A binder for this site on the RNA-binding S4 domain-containing protein from Burkholderiales has to handle mixed chemistry: greasy side chains on a strand and a helix lie beside a glutamate, a histidine and a proline-rich tail.

The target sequence: MRLIEFELHGDYITLDALLKVTGLAHSGGAGKAMVAEGKVEVDGQQELRKTCKIRAGQVVSVTGARVRVHAPTMPAPLDGIERPHEQKPDPRG

The starting nanobody: QLQLVESGGGLVQAGGSMRLSCAASRNFDNYVAGWHRQAPGKQRELVAKILLDATRYADSVKGRFTISRDNTKNTVYLQMNSLKVEDTAVYYCAAFEYVSRRFYWGQGTQVTVSS

All structures and binding changes here were computed, and none was measured. Each trial mutated the parent sequence, meaning the best binder so far.

## Trial 1: Position 103

The binder's CDR3 changed from F to W at position 103, where F had rested against target G80 and I81. Predicted affinity improved over the parent sequence, and the mutation was kept.

W103 only grazed target P77 and D79, but the binder shifted and its framework L46 met target P75. The benefit of the larger ring may therefore have been indirect.

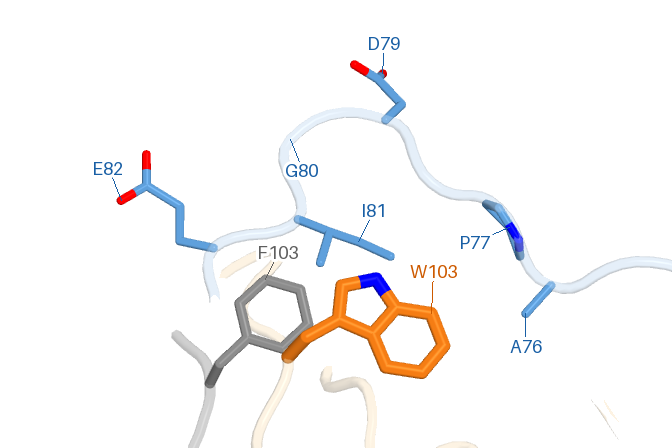
F (gray) to W (orange) at position 103, with target residues including P77, D79, G80 and I81 in blue. Here and below, any dashes link polar atoms that lie close in one sampled model; only those that persist from model to model count as bonds in the text.

## Trial 2: Positions 30 and 33

CDR1 took N to T at position 30 and A to V at position 33. N30 had touched target K20 and V21, while A33 had no lasting contact. The modeled complex suggested tighter binding, and both mutations were carried forward.

The pose moved, yet T30 kept the same partners and V33 gained none, so these contacts left the improvement unexplained.

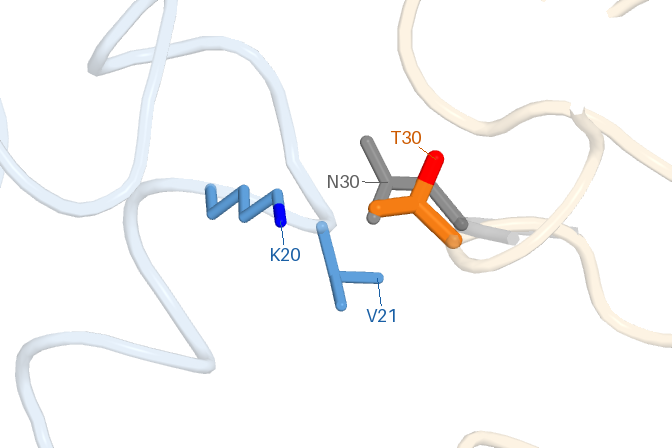
N to T at position 30, beside target K20 and V21.

## Trial 3: Positions 30 and 96

T to M at position 30 came with F to I at position 96, in CDR3. T30 had lain against target K20 and V21, and F96 by now had no steady partner. The pair appeared to impair predicted binding severely.

No reliable pose emerged, and neither mutation could be blamed individually.

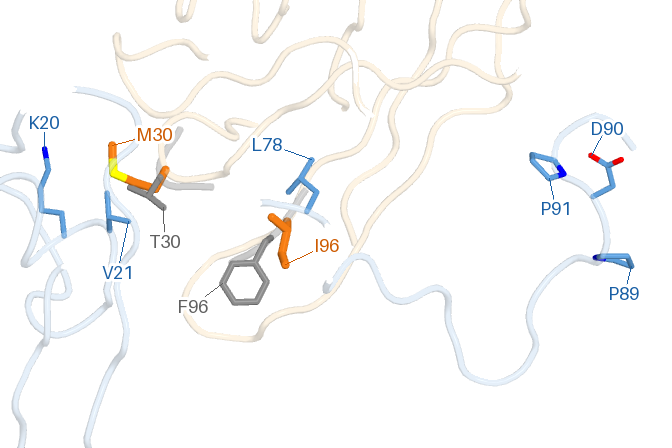
T to M at position 30 and F to I at position 96, with target K20, V21, L78 and P89 to P91.

## Trial 4: Position 49

K to Q at position 49 replaced a CDR2 lysine that formed a salt bridge with target E7 and touched target H9. Carrying it, the binder was predicted to bind worse.

Q49 hydrogen-bonded to H9, while binder R56 took over E7 and left target P72. A neutral amide probably could not stand in for the positive charge.

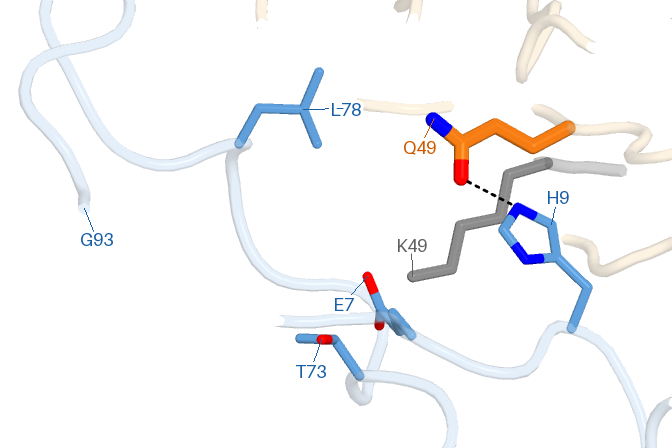
K to Q at position 49, with target residues including E7 and H9.

## Trial 5: Position 96

F to D at position 96 exchanged a ring without steady target contact for a small acid. The prediction: a much worse binder.

The pose shifted, and D96 found no partner either. The ring may have supported the binder's own CDR3 shape, though the contacts could not show that.

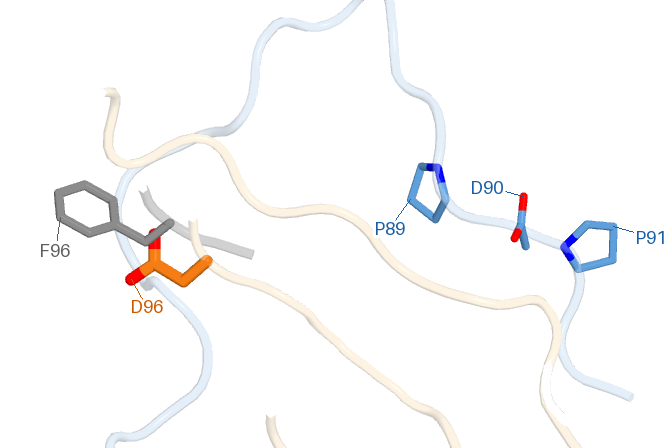
F to D at position 96, with target P89, D90 and P91.

## Trial 6: Positions 30 and 96

T to N at position 30, against target K20 and V21, accompanied F to S at position 96, which lacked a regular partner. Computed affinity fell sharply.

N30 preserved both contacts and S96 made none. Given the previous trial, losing the ring was the likelier cause.

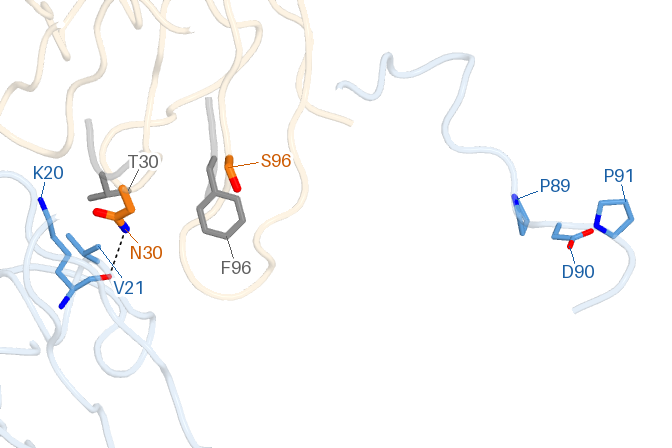
T to N at position 30 and F to S at position 96, with target K20, V21 and P89 to P91.

## Trial 7: Positions 54 and 97

This trial combined A to G at position 54 with E to N at position 97. A54 had leaned on target H9, whereas E97 had no persistent contact. Modeling suggested far looser binding.

The binder could not be placed with confidence. Glycine removes a methyl group and frees the backbone, which might have unsettled CDR2, but the lost CDR3 charge could also have mattered.

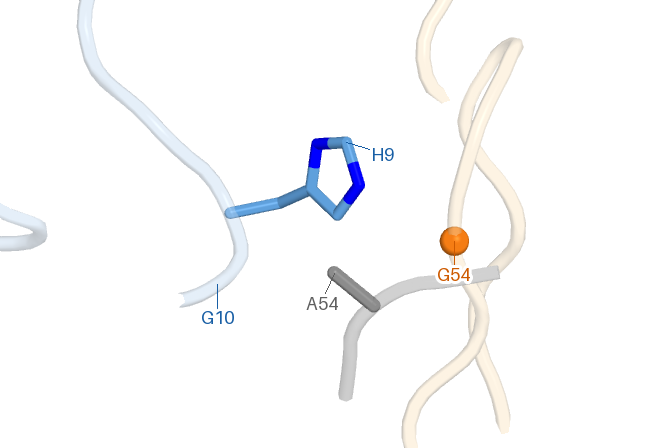
A to G at position 54, near target H9 and G10.

## Trial 8: Positions 51 and 99

L to F at position 51 was paired with V to D at position 99. L51 had nestled among target F6, H9 and V21, while V99 skimmed target R2 and V21 to G23. Together they appeared to weaken modeled binding greatly.

There was no trustworthy pose to inspect. Crowding by the rigid ring and a charge near a greasy surface were both plausible causes.

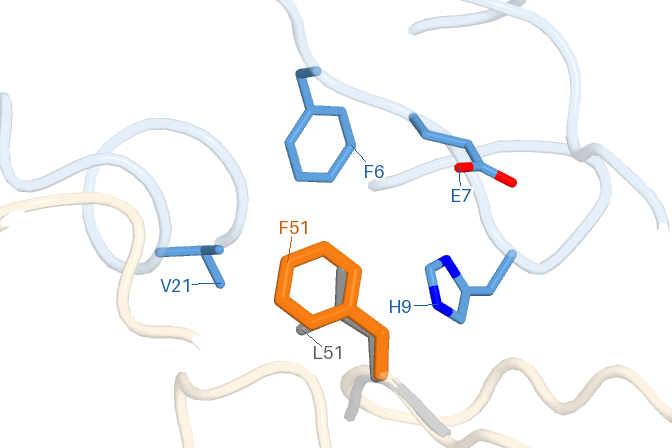
L to F at position 51, overlaid on the parent pose with target F6, E7, H9 and V21.

## Trial 9: Position 30

T to R at position 30 changed the residue lying on target K20 and V21. With arginine, the binder was expected to bind less well.

R30 hydrogen-bonded to the backbone of target H26 instead. A long, positive side chain may have been poorly suited to packing beside a lysine.

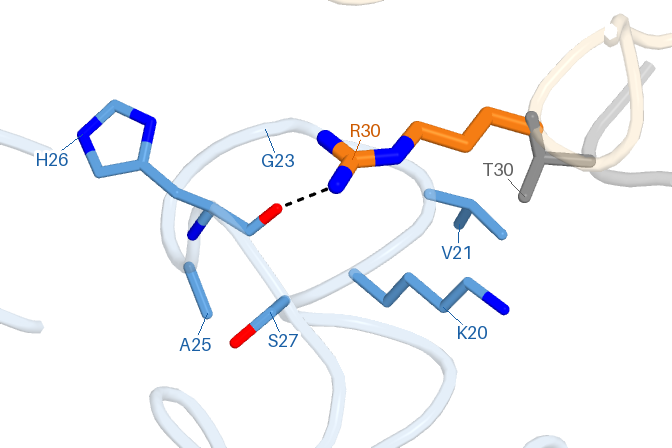
T to R at position 30, with target residues including K20, V21 and H26.

## Trial 10: Position 58

A to V at position 58 enlarged a CDR2 residue that brushed target P75. The computed result: essentially no change in binding, so the parent sequence stayed.

V58 brushed target M74, and binder Y57 settled against target P77. The position seemed peripheral enough to accept extra bulk.

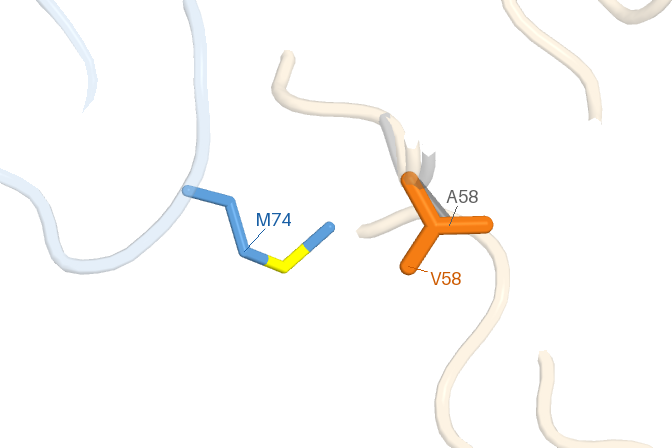
A to V at position 58 near target M74, with the parent overlaid on the new pose.

## Trial 11: Positions 50 and 54

CDR2 received I to Y at position 50 and A to S at position 54. Both old residues had met target H9, I50 only faintly. Predicted affinity dropped far below that of the parent sequence.

Y50 made no steady contact. S54 stayed on H9 and added a hydrogen bond to the backbone of target G10. The bulky tyrosine or the cost of burying a hydroxyl may have outweighed that bond.

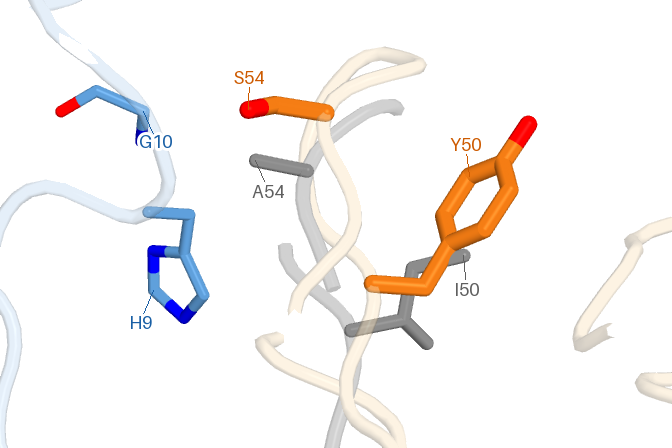
I to Y at position 50 and A to S at position 54, with target H9 and G10.

## Trial 12: Position 58

A to I at position 58 replaced the alanine that lightly touched target P75. The model suggested about the same binding, and alanine was retained.

I58 grazed target M74, while binder L51 and L52 reached target H85 in a shifted pose. Those added contacts brought no evident benefit.

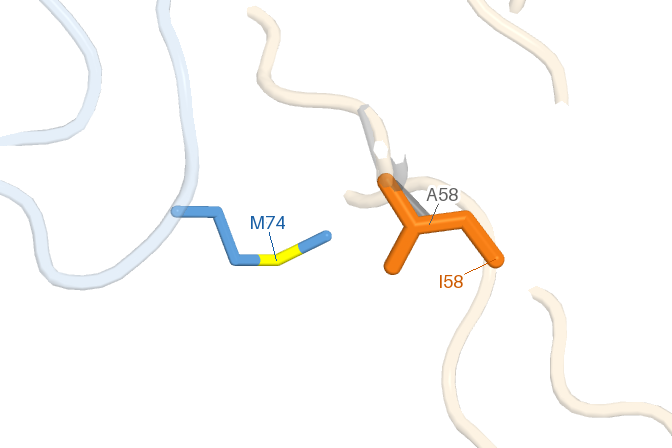
A to I at position 58 near target M74, with the parent overlaid on the new pose.

## Trial 13: Positions 52 and 99

L to T at position 52 joined V to I at position 99. L52 had covered target I13 and V21, and V99 had skimmed target R2 and V21 to G23. The combination appeared to harm predicted binding badly.

T52 scarcely reached V21, and although I99 pressed against G23, binder Y98 lost V21. Poorer coverage of this hydrophobic patch was a likely cause.

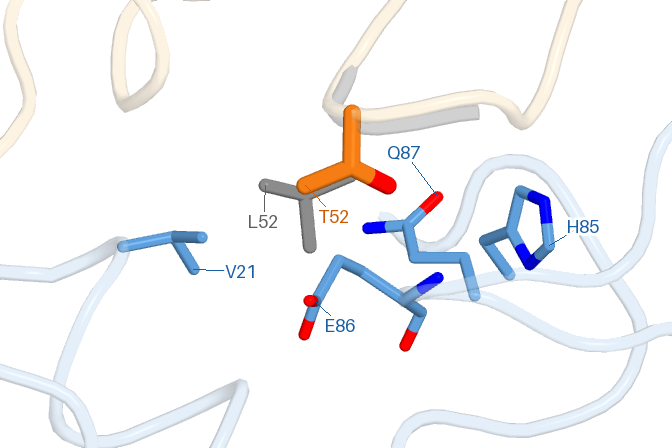
L to T at position 52, with target V21 and H85 to Q87 and the parent overlaid on the new pose.

## Trial 14: Positions 52 and 103

L to K at position 52 came with W to I at position 103. L52 had sat on target I13 and V21, while W103 had no stable contact in the parent sequence. Carrying both, the binder was predicted to bind far worse.

Its placement was uncertain. Lysine would be costly to bury against those nonpolar residues, though removing the tryptophan may have contributed.

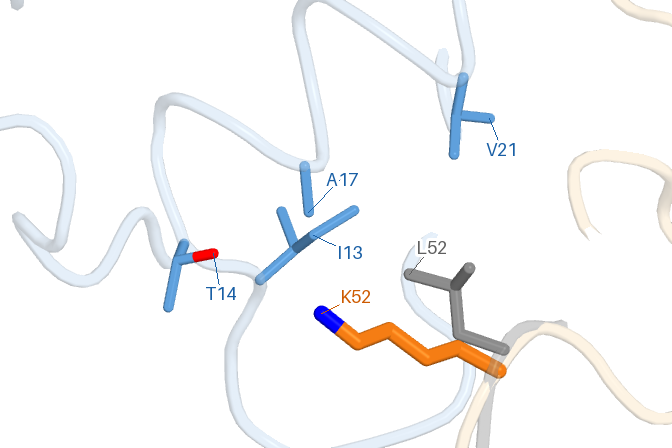
L to K at position 52, overlaid on the parent pose with target I13, T14, A17 and V21.

## Trial 15: Position 101

R to G at position 101 removed a CDR3 side chain that just reached target L3. The prediction: binding about unchanged, and the mutation was not kept.

G101 had no lasting partner, and binder W103 moved against target K88. The arginine seemed dispensable.

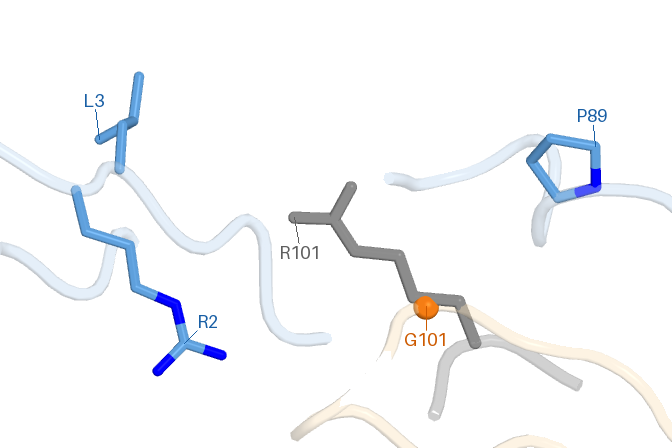
R to G at position 101, with target R2, L3 and P89.

## Trial 16: Position 30

T to N at position 30 restored the starting residue where threonine touched target K20 and V21. Predicted affinity held roughly level, and T30 stayed.

N30 met the same two residues. This pointed to V33 as the source of the gain in trial 2, perhaps through packing within the binder, and to S96 as the problem in trial 6.

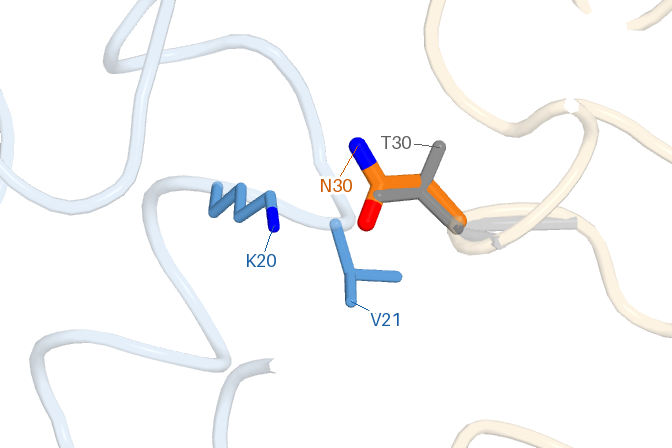
T to N at position 30 beside target K20 and V21, with the parent overlaid on the new pose.

## Trial 17: Positions 56 and 97

R to Y at position 56 was combined with E to D at position 97. R56 had lain along target H9 and P72, and E97 had no steady partner. The modeled complex indicated much looser binding.

Y56 rested on target M74 instead, and D97 remained unengaged. Leaving H9 may have hurt, but both trials that altered E97 fared badly, so a structural role for it was also possible.

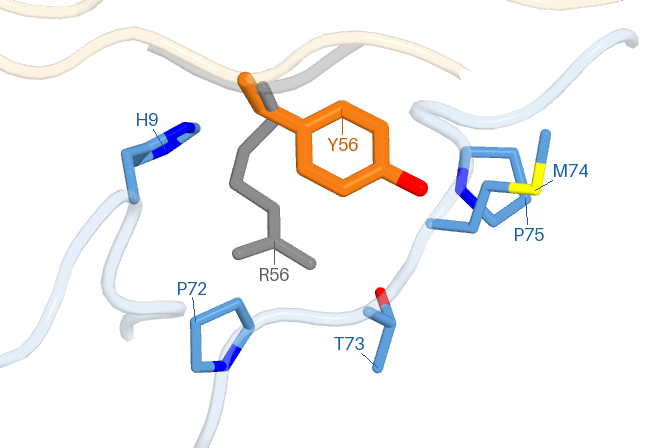
R to Y at position 56, with target H9 and P72 to P75.

## Trial 18: Position 96

F to R at position 96 put a positive charge in place of the ring that lacked steady target contact. It appeared to impair computed binding heavily.

R96 also found no partner, and the pose moved. With either charge faring badly here, a need for hydrophobic packing within the binder seemed likely.

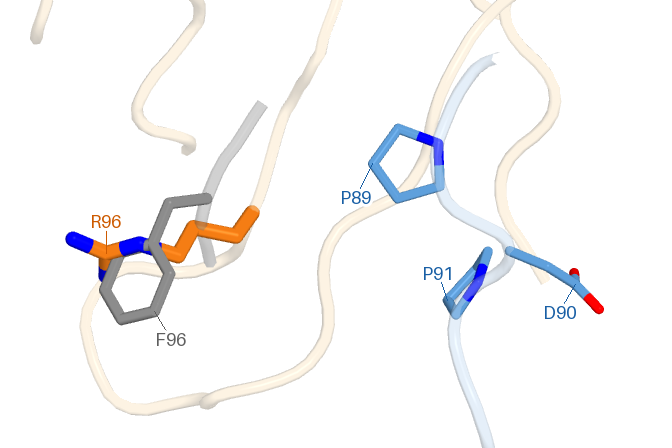
F to R at position 96, with target P89, D90 and P91.

## Trial 19: Positions 32 and 96

V to I at position 32, a CDR1 contact with target H9, accompanied F to M at position 96, which had no regular partner. With these mutations, the binder was expected to bind much worse.

I32 kept H9, M96 made no steady contact, and binder R101 gained a hydrogen bond to the backbone of target E5. Even a greasy chain may not have replaced the ring, although extra bulk at position 32 could not be ruled out.

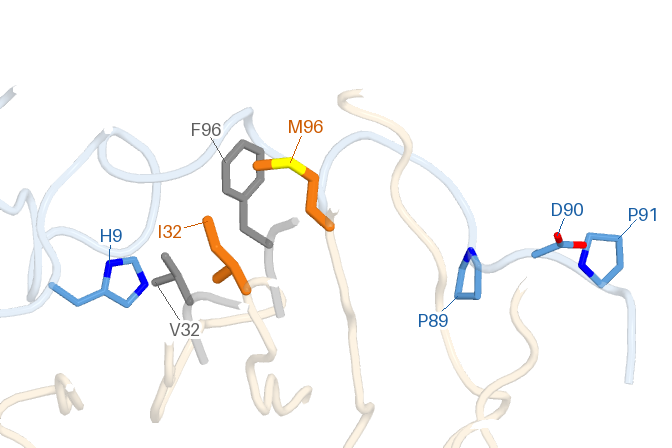
V to I at position 32 and F to M at position 96, with target H9 and P89 to P91.

## What the predictions favor

The best design came from trial 2 and carried N to T at position 30, A to V at position 33 and F to W at position 103. It was predicted to bind far better than the start, with moderate confidence in the modeled interface.

Its sequence: QLQLVESGGGLVQAGGSMRLSCAASRNFDTYVVGWHRQAPGKQRELVAKILLDATRYADSVKGRFTISRDNTKNTVYLQMNSLKVEDTAVYYCAAFEYVSRRWYWGQGTQVTVSS

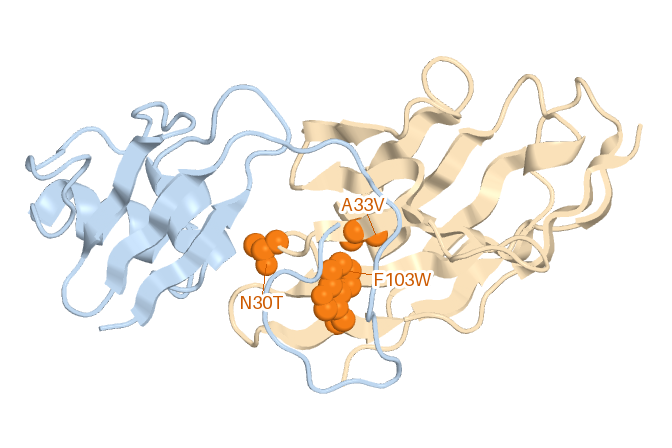
The final complex, with the target pale blue, the binder pale orange and side chains that differ from the start as orange spheres.

The predictions favored a binder that covered target F6, I13 and V21 with hydrophobic side chains: L51, L52 and Y98, the last also hydrogen-bonding to the backbone of target E7. They favored a positive charge at binder position 49 to pair with E7, and binder V32, A54 and R56 around target H9, though those three were only mutated alongside other positions. Compact T or N suited binder position 30, while framework H36, L46 and W105 met the target's tail.

Away from the steady contacts, the models preferred V33, W103 and especially F96 in the binder, and tolerated the changes tried at positions 58 and 101. They argued against removing the ring at 96, neutralizing 49 or placing arginine at 30, and, less certainly, against a polar residue at 52 or a larger one at 51.